# A nanobody against a DUF3168 protein, one mutant at a time

An aspartate stood out on the helices of the target, a DUF3168 domain-containing protein: an acidic side chain beside a patch made mostly of small alanines. The nanobody described here placed its CDR3 loop right next to it.

Target sequence: MNIDTIPAALLTVGVPVSHYTASKQPDKYIVWAEDGQADSLWSDGRMQEQVVQGTIDYFTKTENDPKVAVIPNALIDADISFRLNSVQFEDETKYIHYEWIFEVV

Starting nanobody: EVQLVESGGGLVQPGGSLTLSCAASGFTFNIYAMAWYRQAPGKKRELVAGVNLDGYAYYMDSVKGRFTISRDNAKNSVYLQMNSLRAEDTAVYYCAAVDLDGGIRTYWGQGTLVTVSS

Backbone model:
């Protein structure tokens, strides 16, 4: 599986998507980033596959935002492993912030 | 049947520009995310740029500021304006429609070759 699967899946969600940093902060947007090699799969003393871990961060000013379900459904449909890591309200910016951790083999 | 037909590839000198075009038919174009991928010899196919149905664009880091993706829903077409071309941009470029039903399914065109060489 290719790391490009992450932006390809997120592209279908219907909100702006940025890698690493967003230059504009609209009412709804996604930022994703890989954070290095999480694990390696080994067989016979050789690395068979490299697992890459990263984050998908969704920022929204909407309570009970329907996109909150759309994002994990897009990850499921793309066969991307993930878990919800945190949900926070950011007092300074007034965004509700959802963060998922993904893994790509 | 779904058809994606790329055009606009060719030989260009470093620093030059090309515009790639992709004409789409056989599906409801304006509800799909569209993308350009490329594949250089001996390398995996990689996502270069994408544009969703609302017009928001995504770019791989190495092409940001040099390439611009756009779509024209009235003409069922997607474009890639490539400026400041480098030798490492040499590849076959593929137009793609992205569908997520049951995993990522990507409909591909036949490809158009871009060669950047002095």
């Amino acid at each position: 599986m290719n790391i490009d699967t992450i932006p390809a899946a997120l592209l279908t969600v219907g909100v702006p998507v940025s890698h690493y940093t967003a230059s504009k902060q609209p009412d709804k947007y996604i930022v994703w980033a890989e954070d290095g090699q999480a694990d390696s799969l080994w067989s016979d003393g050789r690395m068979q596959e490299q697992v890459v871990q990263g984050t998908i961060d969704y920022f929204t000013k909407t309570e009970n935002d329907p996109k909150v379900a759309v994002i994990p459904n897009a990850l499921i449909d793309a066969d991307i492993s993930f878990r919800l890591n945190s949900v926070q309200f950011e007092d300074e910016t007034k965004y509700i912030h959802y963060e998922w951790i993904f893994e790509v083999v | 049947e779904v058809q994606l037909v790329e055009s606009g590839g060719g030989l260009v000198q470093p620093g030059g520009s090309l515009t790639l075009s992709c004409a789409a038919s056989g599906f409801t174009f304006n509800i799909y995310a569209m993308a350009w991928y490329r594949q250089a010899p001996g390398k995996k196919r990689e996502l270069v740029a994408g544009v969703n149905l609302d017009g928001y664009a995504y770019y791989m880091d190495s092409v940001k500021g040099r390439f611009t993706i756009s779509r024209d829903n009235a003409k069922n077409s997607v474009y890639l304006q490539m400026n400041s071309l480098r030798a490492e941009d040499t590849a076959v470029y593929y137009c793609a429609a992205v569908d997520l039903d049951g995993g990522i399914r990507t409909y591909w065109g036949q490809g158009t070759l871009v060669t950047v060489s002095s």

All structures, and all verdicts on whether a swap strengthened, weakened or maintained binding, came from computation rather than measurement. Residues are numbered sequentially along each chain, not by an antibody scheme.

At the start, CDR3 lay against that aspartate, target D77, and its neighbours. CDR1 and CDR2 met at target L11, while the framework reached target D4, P7, H19 and W32. Each mutant was built from and compared with the reference, the best design up to that point.

## CDR3 on the helices, CDR2 on the loop

D99T, in CDR3, left predicted binding about the same. Neither aspartate nor threonine kept a steady contact with the target, so removing the charge apparently disturbed little. The starting design remained the reference.

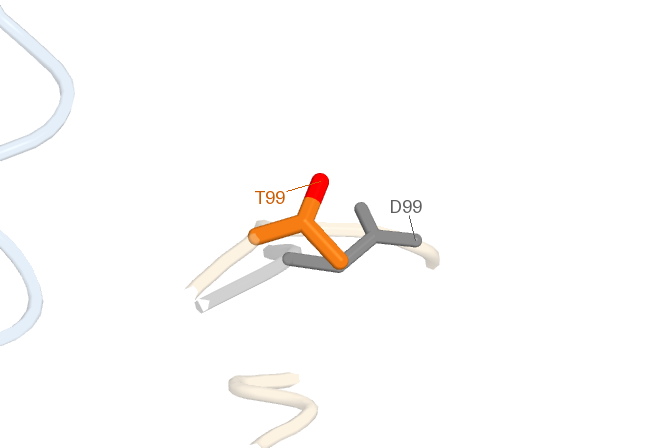
D99T, with the old side chain gray and the new one orange; target residues, blue in close-ups, were too distant to draw here. Here and below, any dashes link polar atoms that lie close in one sampled model; the text follows the consensus of the predictions, so the two can differ.

G103R with I104T, also in CDR3, gave a large predicted loss. G103 had formed a backbone-to-backbone hydrogen bond with target D77, and I104 had rested on target A78. The mutant could not be placed reliably on the target, and either the added bulk or the reduced nonpolar surface could have been responsible.

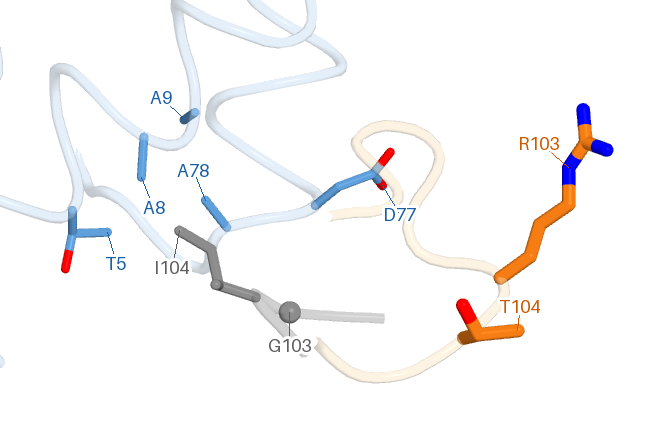
G103R and I104T overlaid on the reference pose, near target A8, A9, D77 and A78.

The CDR2 swap Y56I was expected to hurt badly. The tyrosine had lain against target P16, and with isoleucine no dependable binding mode emerged. Aromatic rings stack well on proline, an interaction that a branched aliphatic chain probably could not reproduce.

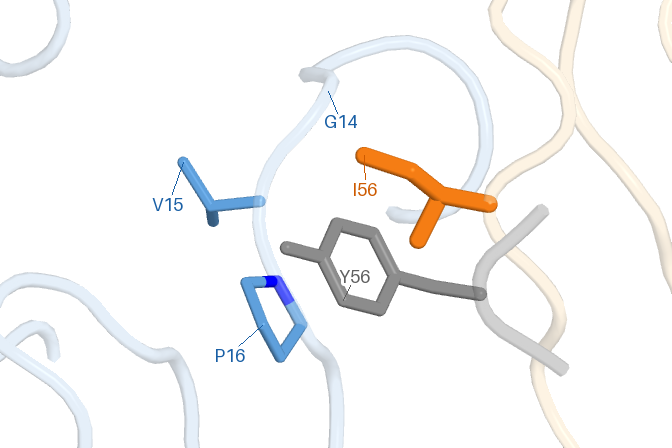
Y56I beside target G14, V15 and P16.

Pairing G103Y with I104M produced a steep predicted loss. Methionine kept position 104 nonpolar, yet the complex became too uncertain to show whether the contacts with target D77 and A78 survived. Neither swap could be blamed separately.

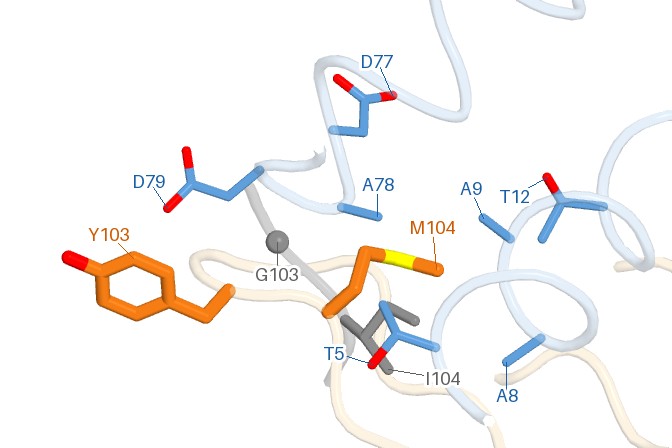
G103Y and I104M among target A8, A9, T12, D77 and A78.

D54S, in CDR2, was expected to hurt severely. The aspartate had only grazed target G14, but the serine mutant had no reliable fit. So faint a contact did not explain so large an effect.

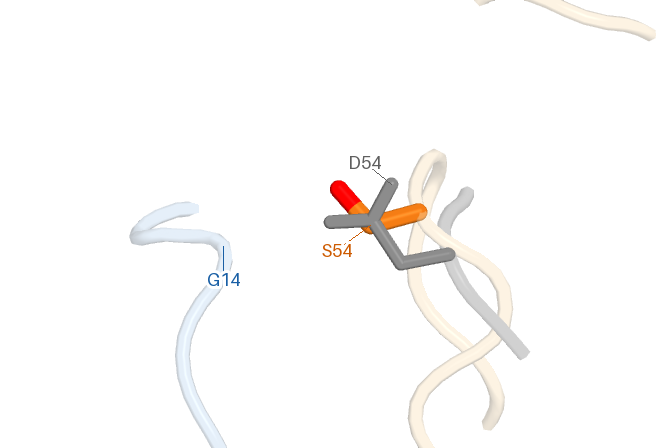
D54S next to target G14.

A large predicted loss followed L100I with I104R. L100 had covered target A9, T12 and A74, and I104 had covered target A78. The mutant's placement was uncertain; a differently branched side chain, a charge on this alanine-rich surface, or both may have spoiled the fit.

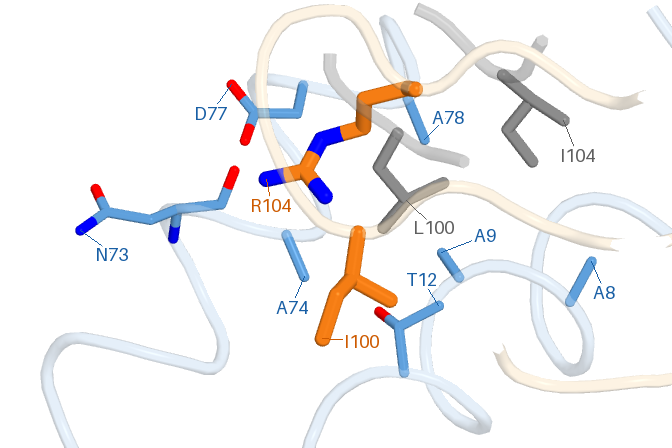
L100I and I104R overlaid on the reference pose, with target A9, T12, A74 and A78.

L100G with G102D was also expected to hurt greatly. One swap removed the leucine from the target helices, while the other put an acid where G102 had brushed target D77. Lost packing and charge repulsion were both plausible, but there was no trustworthy structure to separate them.

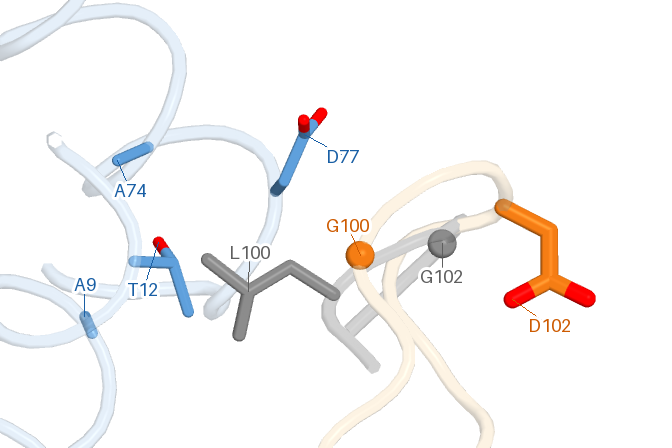
L100G and G102D overlaid on the reference pose, with target A9, T12, A74 and D77.

G103I on its own brought a heavy predicted loss, and no convincing complex. Glycine allows backbone shapes that isoleucine resists, and the loop may have needed one to hydrogen-bond with target D77 from this position.

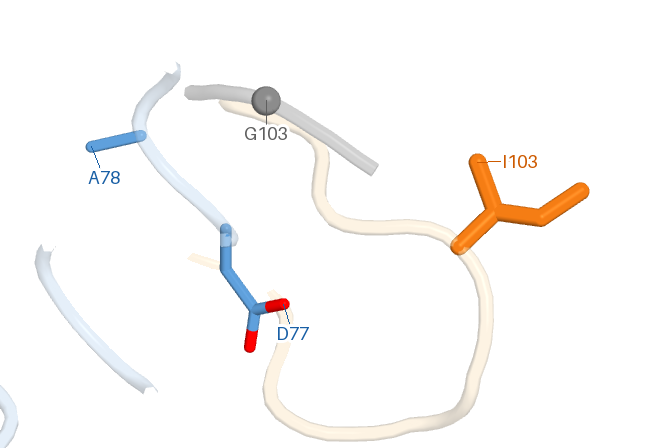
G103I overlaid on the reference pose, beside target D77 and A78.

The smaller swap G103V was likewise expected to hurt badly, with the nanobody's position left unresolved. Valine, like isoleucine, branches next to the backbone, so it may have strained the same link to target D77.

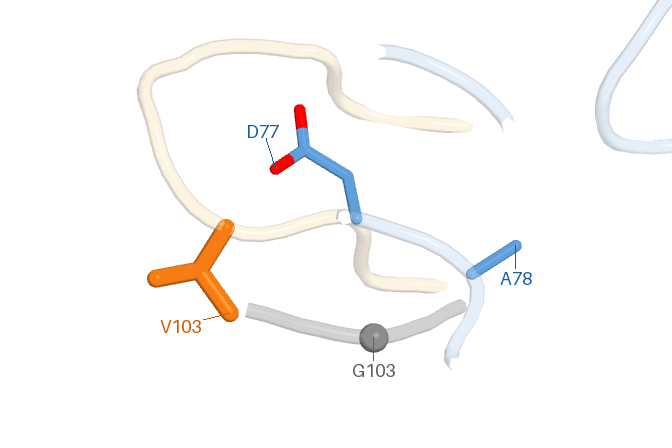
G103V overlaid on the reference pose, beside target D77 and A78.

D54E gave a large predicted gain. Glutamate kept the charge but added a methylene, and it settled against target G14, which aspartate had hardly reached. Binder Y58 also picked up target V17, and binder I104 met target A8, suggesting a closer fit across the interface. This mutant became the reference.

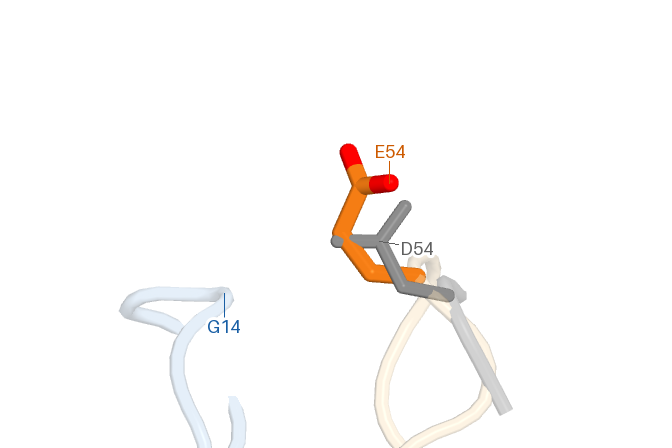
D54E next to target G14.

Repeated with E54 in place, G103V again produced a severe predicted loss. The glycine still carried the backbone hydrogen bond to target D77 in this reference, and the valine mutant again lacked a credible placement.

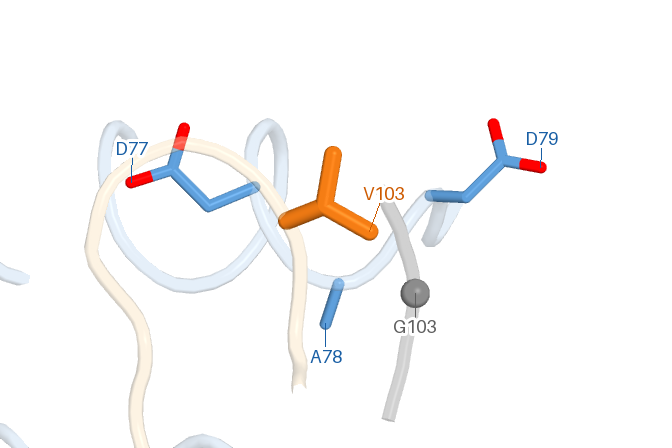
G103V overlaid on the reference pose, with target D77, A78 and D79.

## Around target L11 and the adjoining loop

V98I, at the base of CDR3, was expected to help. Valine had only skimmed target A8 and T12, whereas isoleucine pressed against target A8 and L11. Its extra carbon probably filled a small nonpolar gap. I98 joined E54 in the reference.

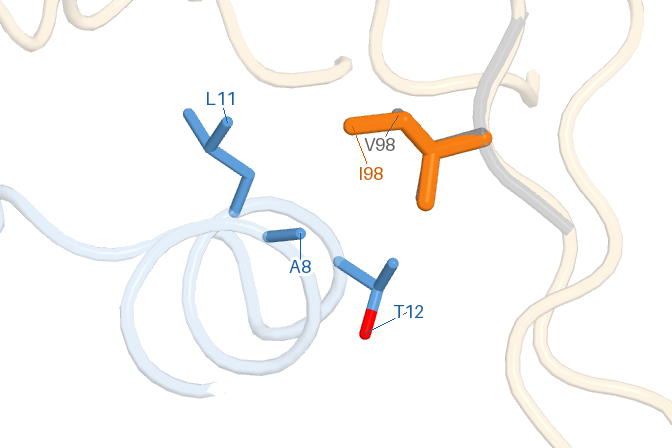
V98I with target A8, L11 and T12.

Combining N52E in CDR2 with G102L in CDR3 led to a large predicted loss. N52 had sat against target L11 and G14 and hydrogen-bonded to the backbone of target V15, while G102 had lightly touched target D77 and D79. Glutamate lacks asparagine's donor group, and leucine could have crowded CDR3, but the mutant's structure was too uncertain to favor either explanation.

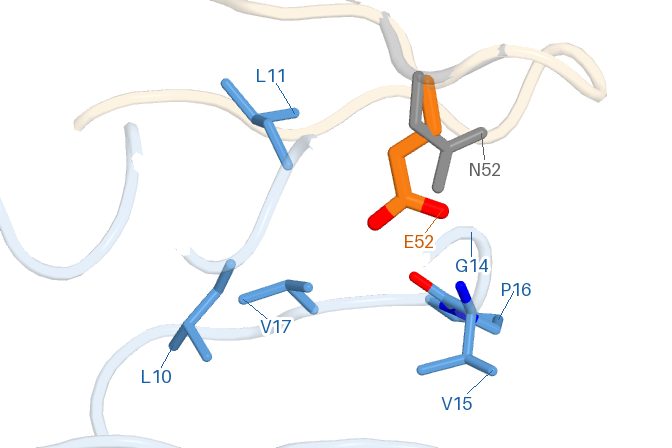
N52E overlaid on the reference pose, near target L11, G14, V15 and P16.

E54Y with Y56W was expected to hurt greatly. Tyrosine kept the contact with target G14, and tryptophan covered G14 as well as target V15 and P16. However, binder N52 lost its hold on target L11 and G14, and its hydrogen bond to target V15. Together, the larger rings may have displaced their neighbour.

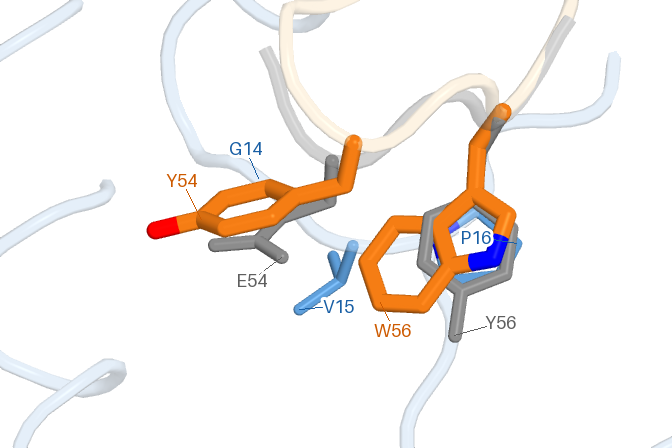
E54Y and Y56W along target G14, V15 and P16.

For G50F with Y56L, both in CDR2, the result was a sharp predicted loss. G50 had been just within reach of target L11, perhaps leaving no room for a ring, while Y56L removed the aromatic face from target V15 and P16. No reliable complex showed which mattered more.

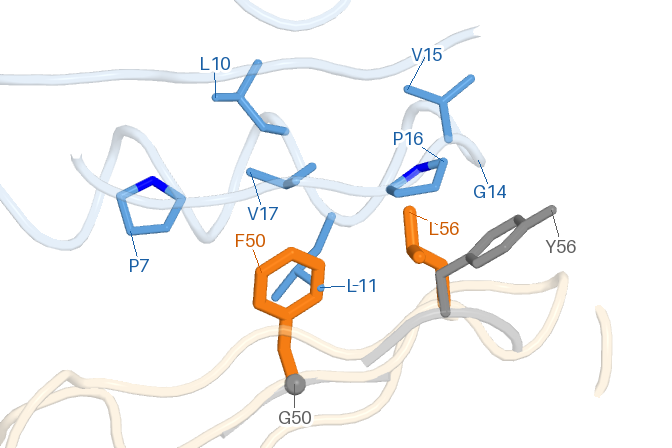
G50F and Y56L overlaid on the reference pose, with target P7, L11, V15 and P16.

## CDR3 at target D77

D99T with L100N yielded a predicted gain. T99 merely brushed target T12. N100 gave up leucine's contacts with target A9 and A74, stayed against target T12 and D77, and added a hydrogen bond to D77, a natural partner for an amide. The backbone bond to D77 also shifted from binder G103 to I104, which lost touch with target T5, and binder D61 gained target Y20.

The earlier neutral result for D99T pointed toward L100N as the cause, though that test used a different reference. Both swaps were carried forward.

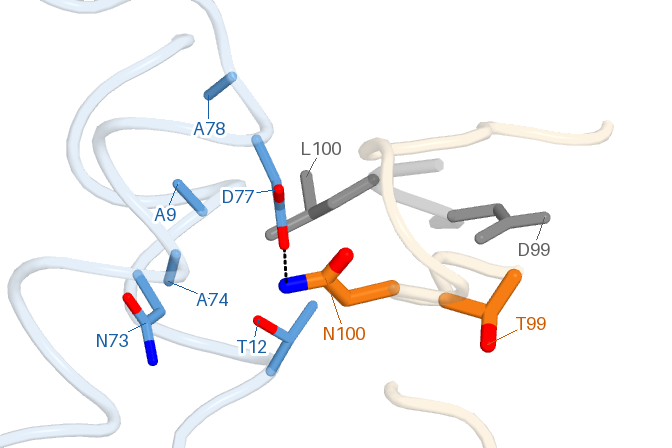
D99T and L100N among target A9, T12, A74 and D77.

E54D with G103R was expected to make little difference, and the reference stood. The shorter acid drew back from target G14, as did binder N52, while arginine, like the glycine it replaced, only grazed target D77. The contacts did not explain why reversing D54E cost so little here, and compensation between the swaps could not be excluded.

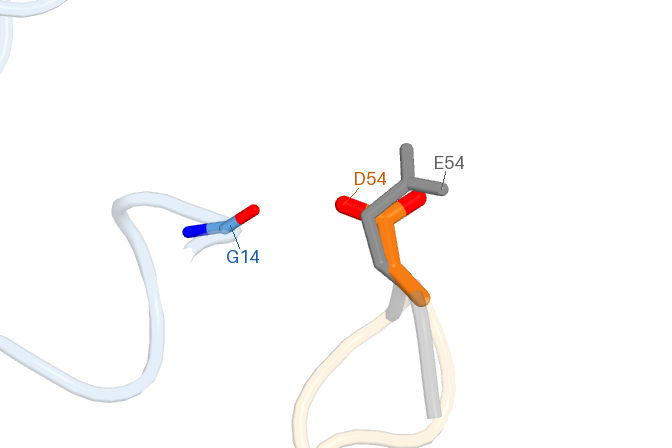
E54D next to target G14.

G103Y alone was predicted to be neutral and was not kept. Tyrosine and glycine both made only glancing contact with target D77. Position 103 may have become more tolerant once I104 carried the backbone bond, although valine and isoleucine were not retested in this setting.

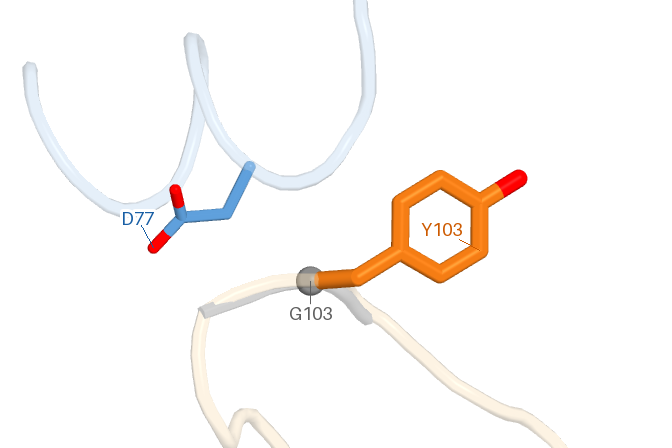
G103Y beside target D77.

## The whole interface

The best design carried D54E, V98I, D99T and L100N, a large predicted gain over the start, and its interface was modelled with confidence.

Final nanobody: EVQLVESGGGLVQPGGSLTLSCAASGFTFNIYAMAWYRQAPGKKRELVAGVNLEGYAYYMDSVKGRFTISRDNAKNSVYLQMNSLRAEDTAVYYCAAITNDGGIRTYWGQGTLVTVSS

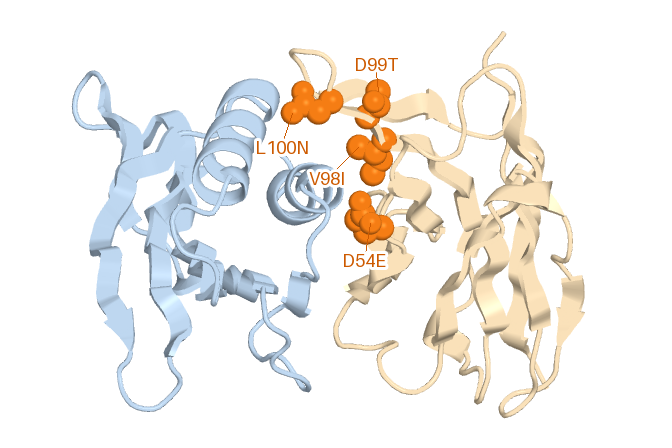
The final complex, with the target pale blue, the nanobody pale orange and the side chains that differ from the start as orange spheres.

On the target helices, the predictions favored hydrogen bonds to target D77 flanked by nonpolar packing. Binder N100 offered an amide, I104 bonded through its backbone while covering target A9, T12 and A78, and I98 reached target A8.

Along the target loop from G14 to P16, they favored an amide at binder position 52, tyrosine at 56 and, less consistently, glutamate at 54. Several unvaried binder residues completed the modelled interface: A33 on target L11, R45 on target N2, L47 on target D4 and P7, Y58 hydrogen-bonded to target W32, and D61 and K64 hydrogen-bonded to target H19.

The predictions argued against serine at binder position 54, isoleucine at 56, and valine or isoleucine at 103 while its backbone held target D77. With less certainty about individual swaps, they also disfavored the combinations that replaced binder N52, G102 or I104, or added new aromatic bulk to CDR2.